Changing a nanobody against a SUN domain-containing protein

The target is a SUN domain-containing protein from Pentapetalae, possibly a single domain of it.

Target sequence: MNHGVHRNAERMLKPSFGEPGQCFPLKGSSGFVVIRLRAAIVPEAITLEHVAQSVAYDRSSAPKHCRVSGWFQGHKGLETETVDNMLLLTDFTYDLEKSNAQTFNVLDEIRSSVVDTVRFDFSSNHGSPSHTCIYRLRVHGHEPKSVPLIPADS

Starting nanobody, numbered sequentially like the target: QVKLQQSGGGLVQPGGSLRLSCAASESFLYYPDVGWYRQAPGNQRELVATIRLSGTAEYADSVKGRFTISRDNAKNTVYLQMNNLEPGDTAVYYCNLKRLKRGGGEYDYWGQGTQVTVSS

In silico complex, binder last:
């Protein structure tokens, strides 16, 4: 018997970088990273974390204006296409005056889409002239009932 | 390639109103930013308004309070409602869709242009 995943069910997904307490630095005040998820999901929300205010007084390296996009890559290499079929999942401003972990819902129009790869874009940070730190990015969602066409097995 | 089909525009008296439309051949869910630009003869193309997929809109100072941008993601169409038109609004208006590149930066896709003329 198949079990449906709760609409609000949360799956803890860890990116390949940005572990709590240690940052992944990116030069400058704008840029992006691409993250392969451990499994394909139907995304519901994004959580961005920075270092807690109690641990670090200078949090100017936090990303500020952000976008998260996603797509289903499957087994294809990331550099195989020049025109992307990225769907915008959400955009937001990370606010230093709020909790160090901030959660942003995926747009309603996208909630039926399956992704296995996300891209996190920041167009500004909170004042650091040299770099922007990504401590942790979490993608929450549920397992899809079916995935897009899968290449031959391994 | 996405194809953009603009409609609306024309000749209108000062104080009048027009509504521009731009329909895309692809889902707007691939285009985080959608907007309108305009170009008068002898001038550079300038931003008029943009609207994000989430519905957040931004306007050039010269049109704030008079123009309203909206997007219908189900119909893949962006609109520009232009009220209280002035002779200075005379220009060719272009819709624009921006799409992110995986390697960074953006692609810009442009409609064919629609003439708006405000003259008494």

Every structure and binding outcome here is predicted from a modelled interface rather than measured.

1. Q: Would R52M+E106D disrupt binding to the target? A: No, predicted binding looks undisturbed. The binder loses a positive charge in CDR2 and shortens an acidic side chain in CDR3. Neither design settles into a reliable pose, so contacts explain nothing here. The starting nanobody remains the template, the best design so far.

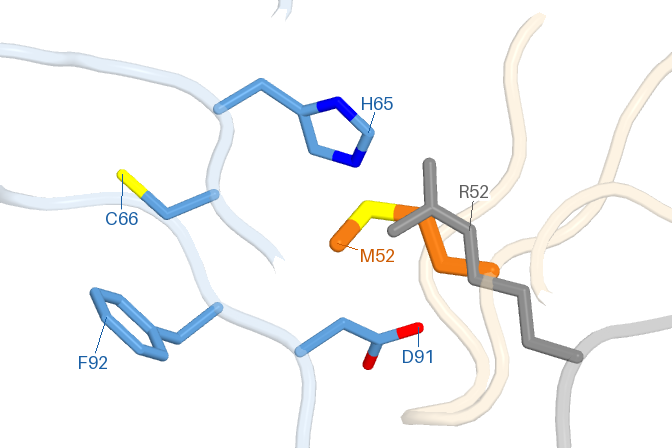
R52M near target His65, Cys66, Asp91 and Phe92, with the old side chain gray, the new one orange and target residues blue. Throughout, dashed lines are the polar contacts of just the one model drawn; the text counts only contacts that most of the models share.

2. Q: Would L53E+Y109F hurt how this binder sticks to the target? A: Yes, it is predicted to hurt. A hydrophobic CDR2 residue becomes acidic, and a CDR3 tyrosine loses its hydroxyl. With the pose still uncertain, neither change can be singled out, and both are discarded.

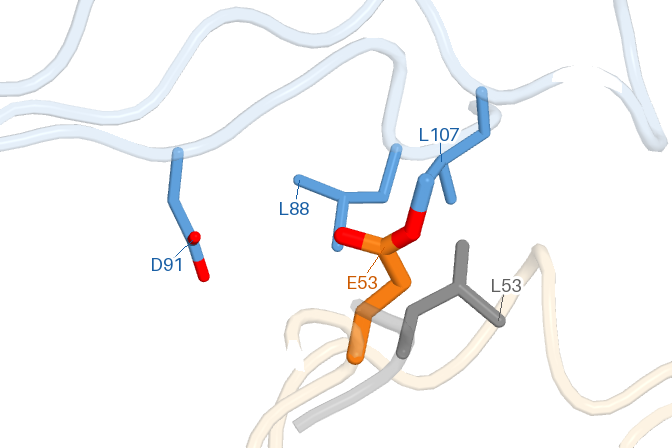
L53E near target Leu88, Asp91 and Leu107.

3. Q: True or false: relative to the template, Y30R+G103I would favor binding. A: False; predicted binding is about the same. Adding a positive charge to CDR1 and a branched side chain to CDR3 still gives no dependable pose. The template stays.

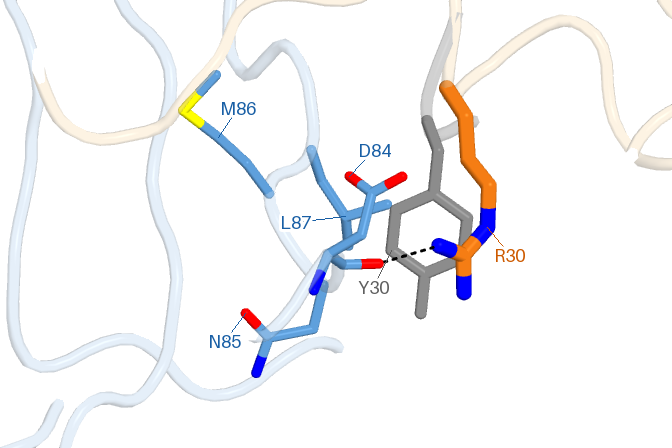
Y30R near target Asp84, Asn85, Met86 and Leu87.

4. Q: Would dropping S54G from the panel mean missing a better binder? A: Yes, it is predicted to bind far better. The binder now takes a definite pose, with Gly54 in CDR2 grazing the target's loop residues Leu107 and Glu109. Glycine has no side chain and allows unusual backbone angles, which may let CDR2 fit against this loop. This variant becomes the template.

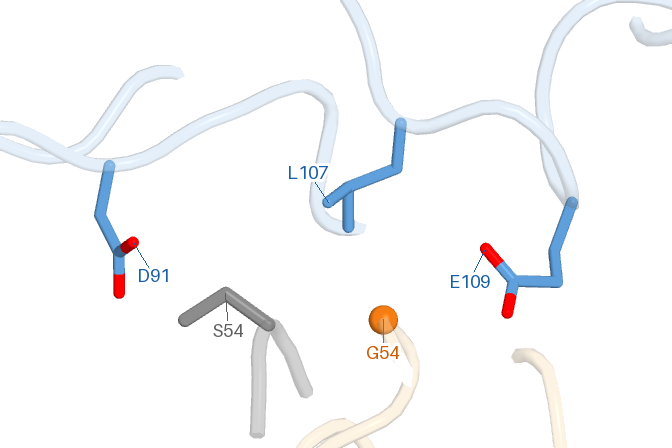
S54G near target Asp91, Leu107 and Glu109.

5. Q: Is F28L+D33Y bad news for binding? A: No, predicted binding rises. In the binder's CDR1, position 28 has no lasting target contact before or after. Asp33 has none either, but Tyr33 lightly touches the target's strand residues Arg67, Leu88 and Asp91. Binder Arg52 gains contact with target Leu88, while binder Leu100 leaves target Arg67. Removing a negative charge near the target's Asp91 may help, though this variant cannot separate the two changes. Both are carried forward.

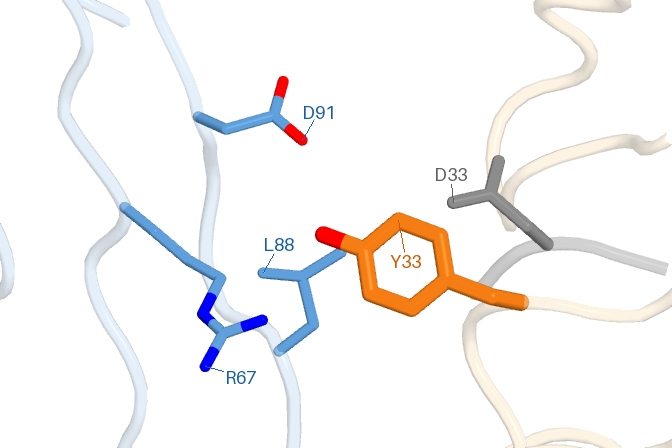
D33Y near target Arg67, Leu88 and Asp91.

6. Q: Would R99Y disrupt binding to the target? A: Yes, predicted binding is badly disrupted. Arg99 in the binder's CDR3 hydrogen-bonds to the backbone of target Asp84, whereas Tyr99 rests against target Asn85. Binder Arg52 and Leu100 also lose target Leu88, and new contacts with target Arg67, Asp84 and Ile110 do not compensate. This acidic target loop probably suits a long, positive hydrogen-bond donor. Arg99 stays.

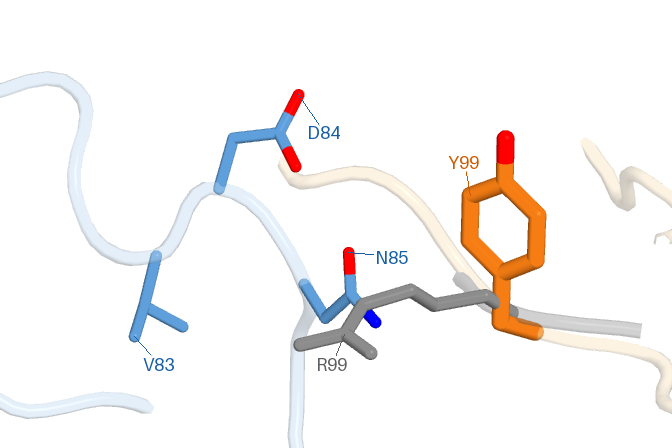
R99Y near target Val83, Asp84 and Asn85.

7. Q: Would L53H hurt how this binder sticks? A: Yes, it is predicted to hurt a great deal. Leu53 in the binder's CDR2 lies against target Leu107 and Glu109. His53 keeps Leu107 but trades Glu109 for Leu88, which binder Arg52 and Leu100 no longer contact. A flat, polar ring seems to fit here less well than leucine, so the template is unchanged.

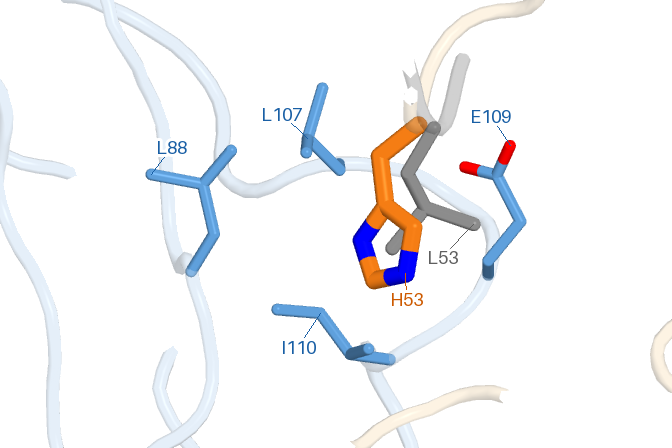
L53H near target Leu88, Leu107, Glu109 and Ile110.

8. Q: True or false: relative to the template, L29W+K101Y would favor binding. A: False; it is predicted to disfavor binding strongly. In the template, CDR1's Leu29 brushes target Leu87, Glu109 and Ile110, and CDR3's Lys101 brushes target Asp84 and Met86. With large rings at both positions, no reliable pose remains. Added bulk or the lost positive charge could be responsible, and neither change is kept.

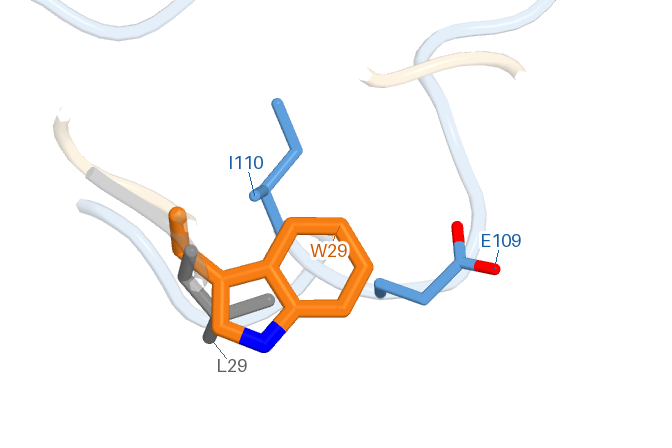
L29W near target Glu109 and Ile110.

9. Q: Would leaving out Y33R mean missing a better binder? A: No, predicted binding declines sharply. Binder Tyr33's light contacts with target Arg67, Leu88 and Asp91 disappear, and binder Arg52 loses target Leu88. Arginine might seem a natural partner for the target's Asp91, but it finds no stable contact. As aspartate also finds none, this patch of mixed charges may prefer a neutral ring. Tyr33 stays.

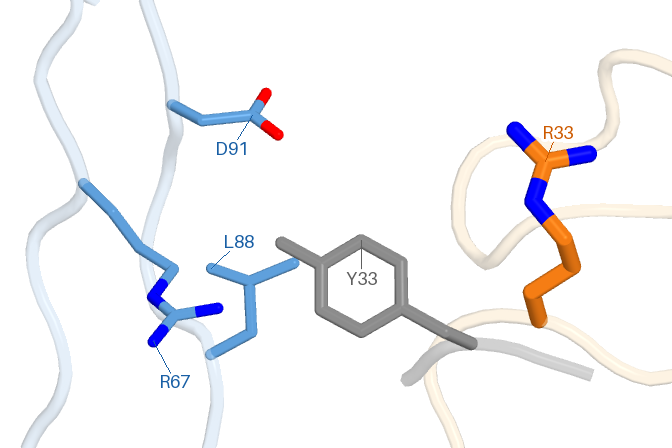
Y33R near target Arg67, Leu88 and Asp91.

10. Q: Is G54A bad news for binding? A: Yes, predicted binding suffers greatly. In the current template, the backbone of binder Gly54 hydrogen-bonds to target Glu109. Ala54 only skims target Leu107 and Glu109, and binder Arg52 loses target Leu88. Since serine and alanine both fare far worse than glycine, even a small side chain probably obstructs the approach or the backbone shape needed here. Gly54 stays.

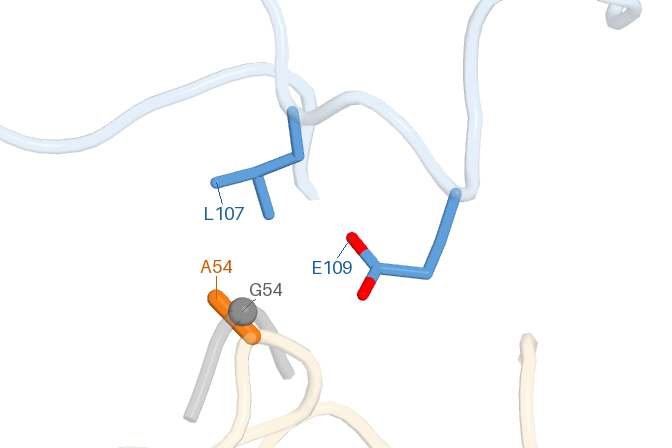
G54A near target Leu107 and Glu109.

11. Q: Would L29F+Y33R disrupt binding to the target? A: Yes, severe disruption is predicted. The light contacts of both CDR1 residues give way to an uncertain pose. Y33R is already very damaging alone, so this variant says little about the binder's Phe29 itself. The template stays.

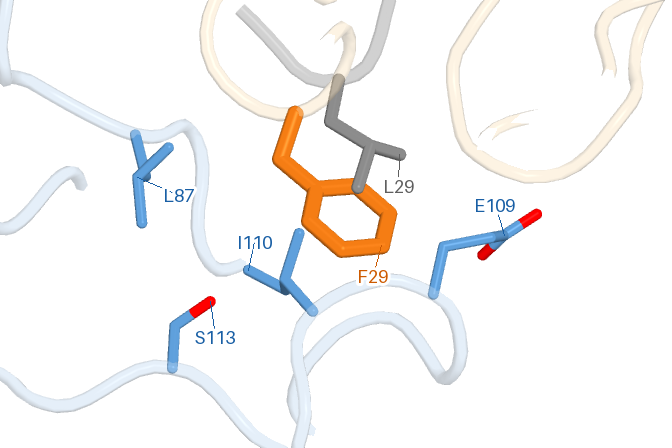
L29F near target Leu87, Glu109, Ile110 and Ser113.

12. Q: Would L53F hurt how this binder sticks? A: Yes, it is predicted to hurt badly. Binder Phe53 keeps leucine's contacts with target Leu107 and Glu109 and adds Leu88 and Ile110. However, binder Gly54 loses its hydrogen bond to target Glu109, and binder Leu100 shifts from target Leu88 to Arg67. As with histidine, the ring reaches Leu88 and appears to displace other contacts, so being hydrophobic is not enough. Leu53 stays.

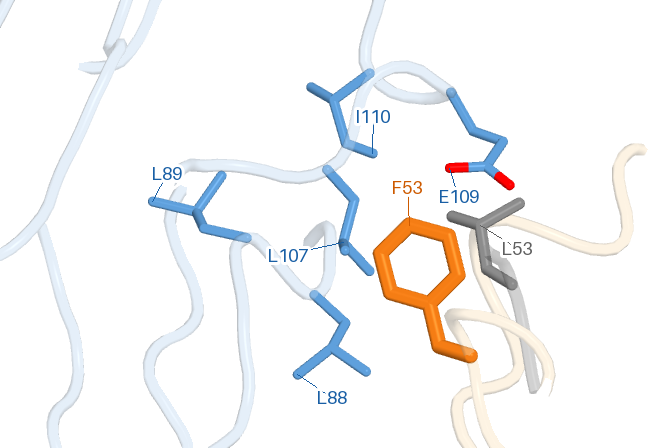
L53F near target Leu88, Leu89, Leu107, Glu109 and Ile110.

13. Q: True or false: relative to the template, K101R would favor binding. A: False; predicted binding hardly changes. Lys101 in the binder's CDR3 grazes target Asp84 and Met86, while Arg101 grazes only Met86, which binder Arg102 stops contacting. Either long, positive side chain seems acceptable at this lightly engaged position. The template keeps lysine.

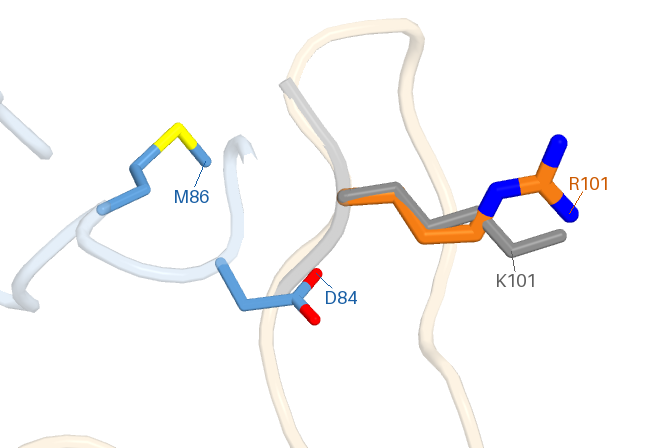
K101R near target Asp84 and Met86.

14. Q: Would dropping L29Y from the panel mean missing a better binder? A: No, predicted binding falls steeply. Binder Tyr29 sits more firmly on target Glu109 and Ile110 than leucine does, giving up only a faint touch on Leu87. Binder Arg102 even gains a backbone hydrogen bond to target Asp84. These contacts do not explain the loss. Still, every variant with a ring at position 29 fares poorly, and this one isolates the change. Leu29 stays.

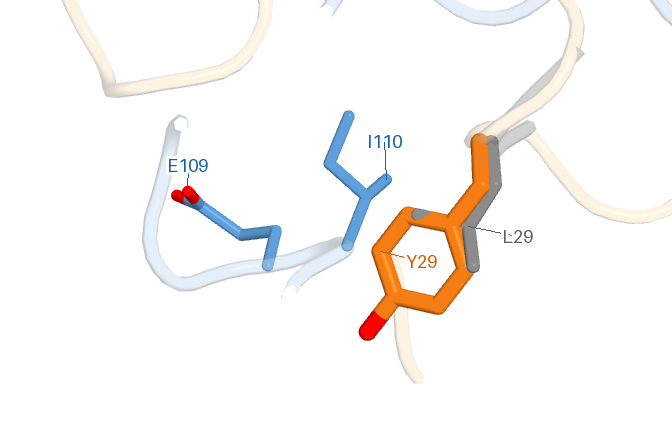
L29Y near target Glu109 and Ile110.

15. Q: Is E58D+L100F bad news for binding? A: No, predicted binding improves. Binder position 58 in CDR2 has no lasting target contact either way. In CDR3, Leu100 lies on target Met86 and Leu88, whereas Phe100 lies on target Arg67, where a ring could interact favorably with the positive charge. Binder Arg52 loses target Leu88, but binder Arg99 gains packing and a salt bridge with target Asp84, plus a hydrogen bond to the backbone of Met86. Phe100 may help seat CDR3, though its effect is not isolated from E58D. Both changes are kept.

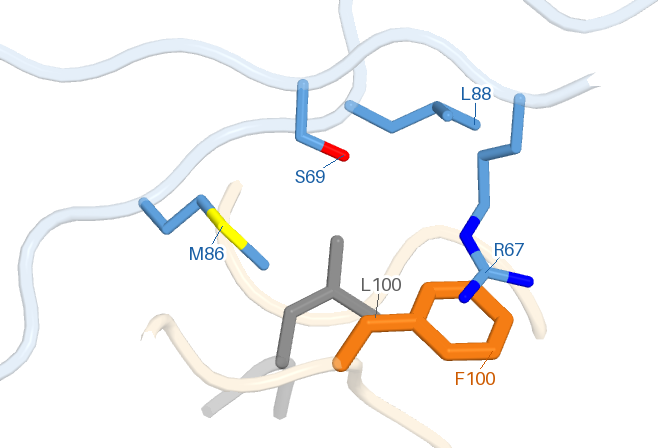
L100F near target Arg67, Ser69, Met86 and Leu88.

The best design overall is F28L+D33Y+S54G+E58D+L100F, which has a confidently modelled interface and is predicted to bind far better than the start.

Final sequence: QVKLQQSGGGLVQPGGSLRLSCAASESLLYYPYVGWYRQAPGNQRELVATIRLGGTADYADSVKGRFTISRDNAKNTVYLQMNNLEPGDTAVYYCNLKRFKRGGGEYDYWGQGTQVTVSS

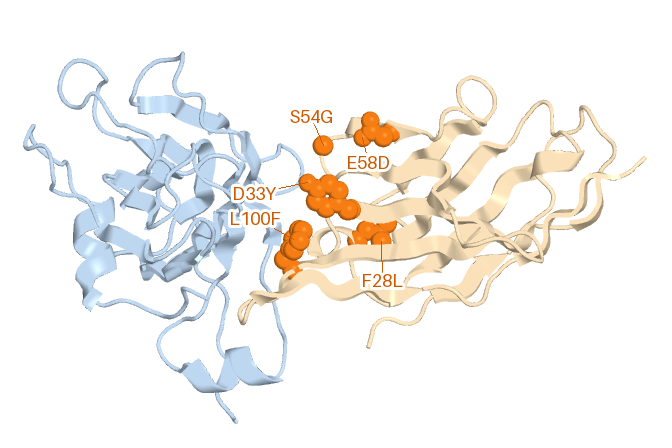
The whole final complex, with the target pale blue, the binder pale orange and side chains that differ from the start as orange spheres.

What does this target want from a binder? At its Asp84 to Met86 loop, the predictions favor long, positive side chains. Binder Arg99 and Arg102 both form salt bridges with Asp84 and hydrogen bonds to the loop, and Arg102 also reaches target Trp71 and Arg119. Lysine or arginine serves at binder position 101.

On the target's strands, the final model pairs Asp91 with a hydrogen bond from binder Tyr33 and a salt bridge from binder Arg52. Binder Phe100 covers target Arg67, binder Pro32 covers target Leu88, and binder Tyr30 lies across target Asn85 and Leu87.

At the target's Leu107 to Ile110 loop, the predictions favor a close fit: leucine at binder positions 29 and 53, and glycine at 54, whose backbone bonds to target Glu109. They disfavor even a small side chain at 54, rings at 29 or 53, arginine at 33 and tyrosine at 99. Extra contacts from a larger side chain do not by themselves improve predicted binding.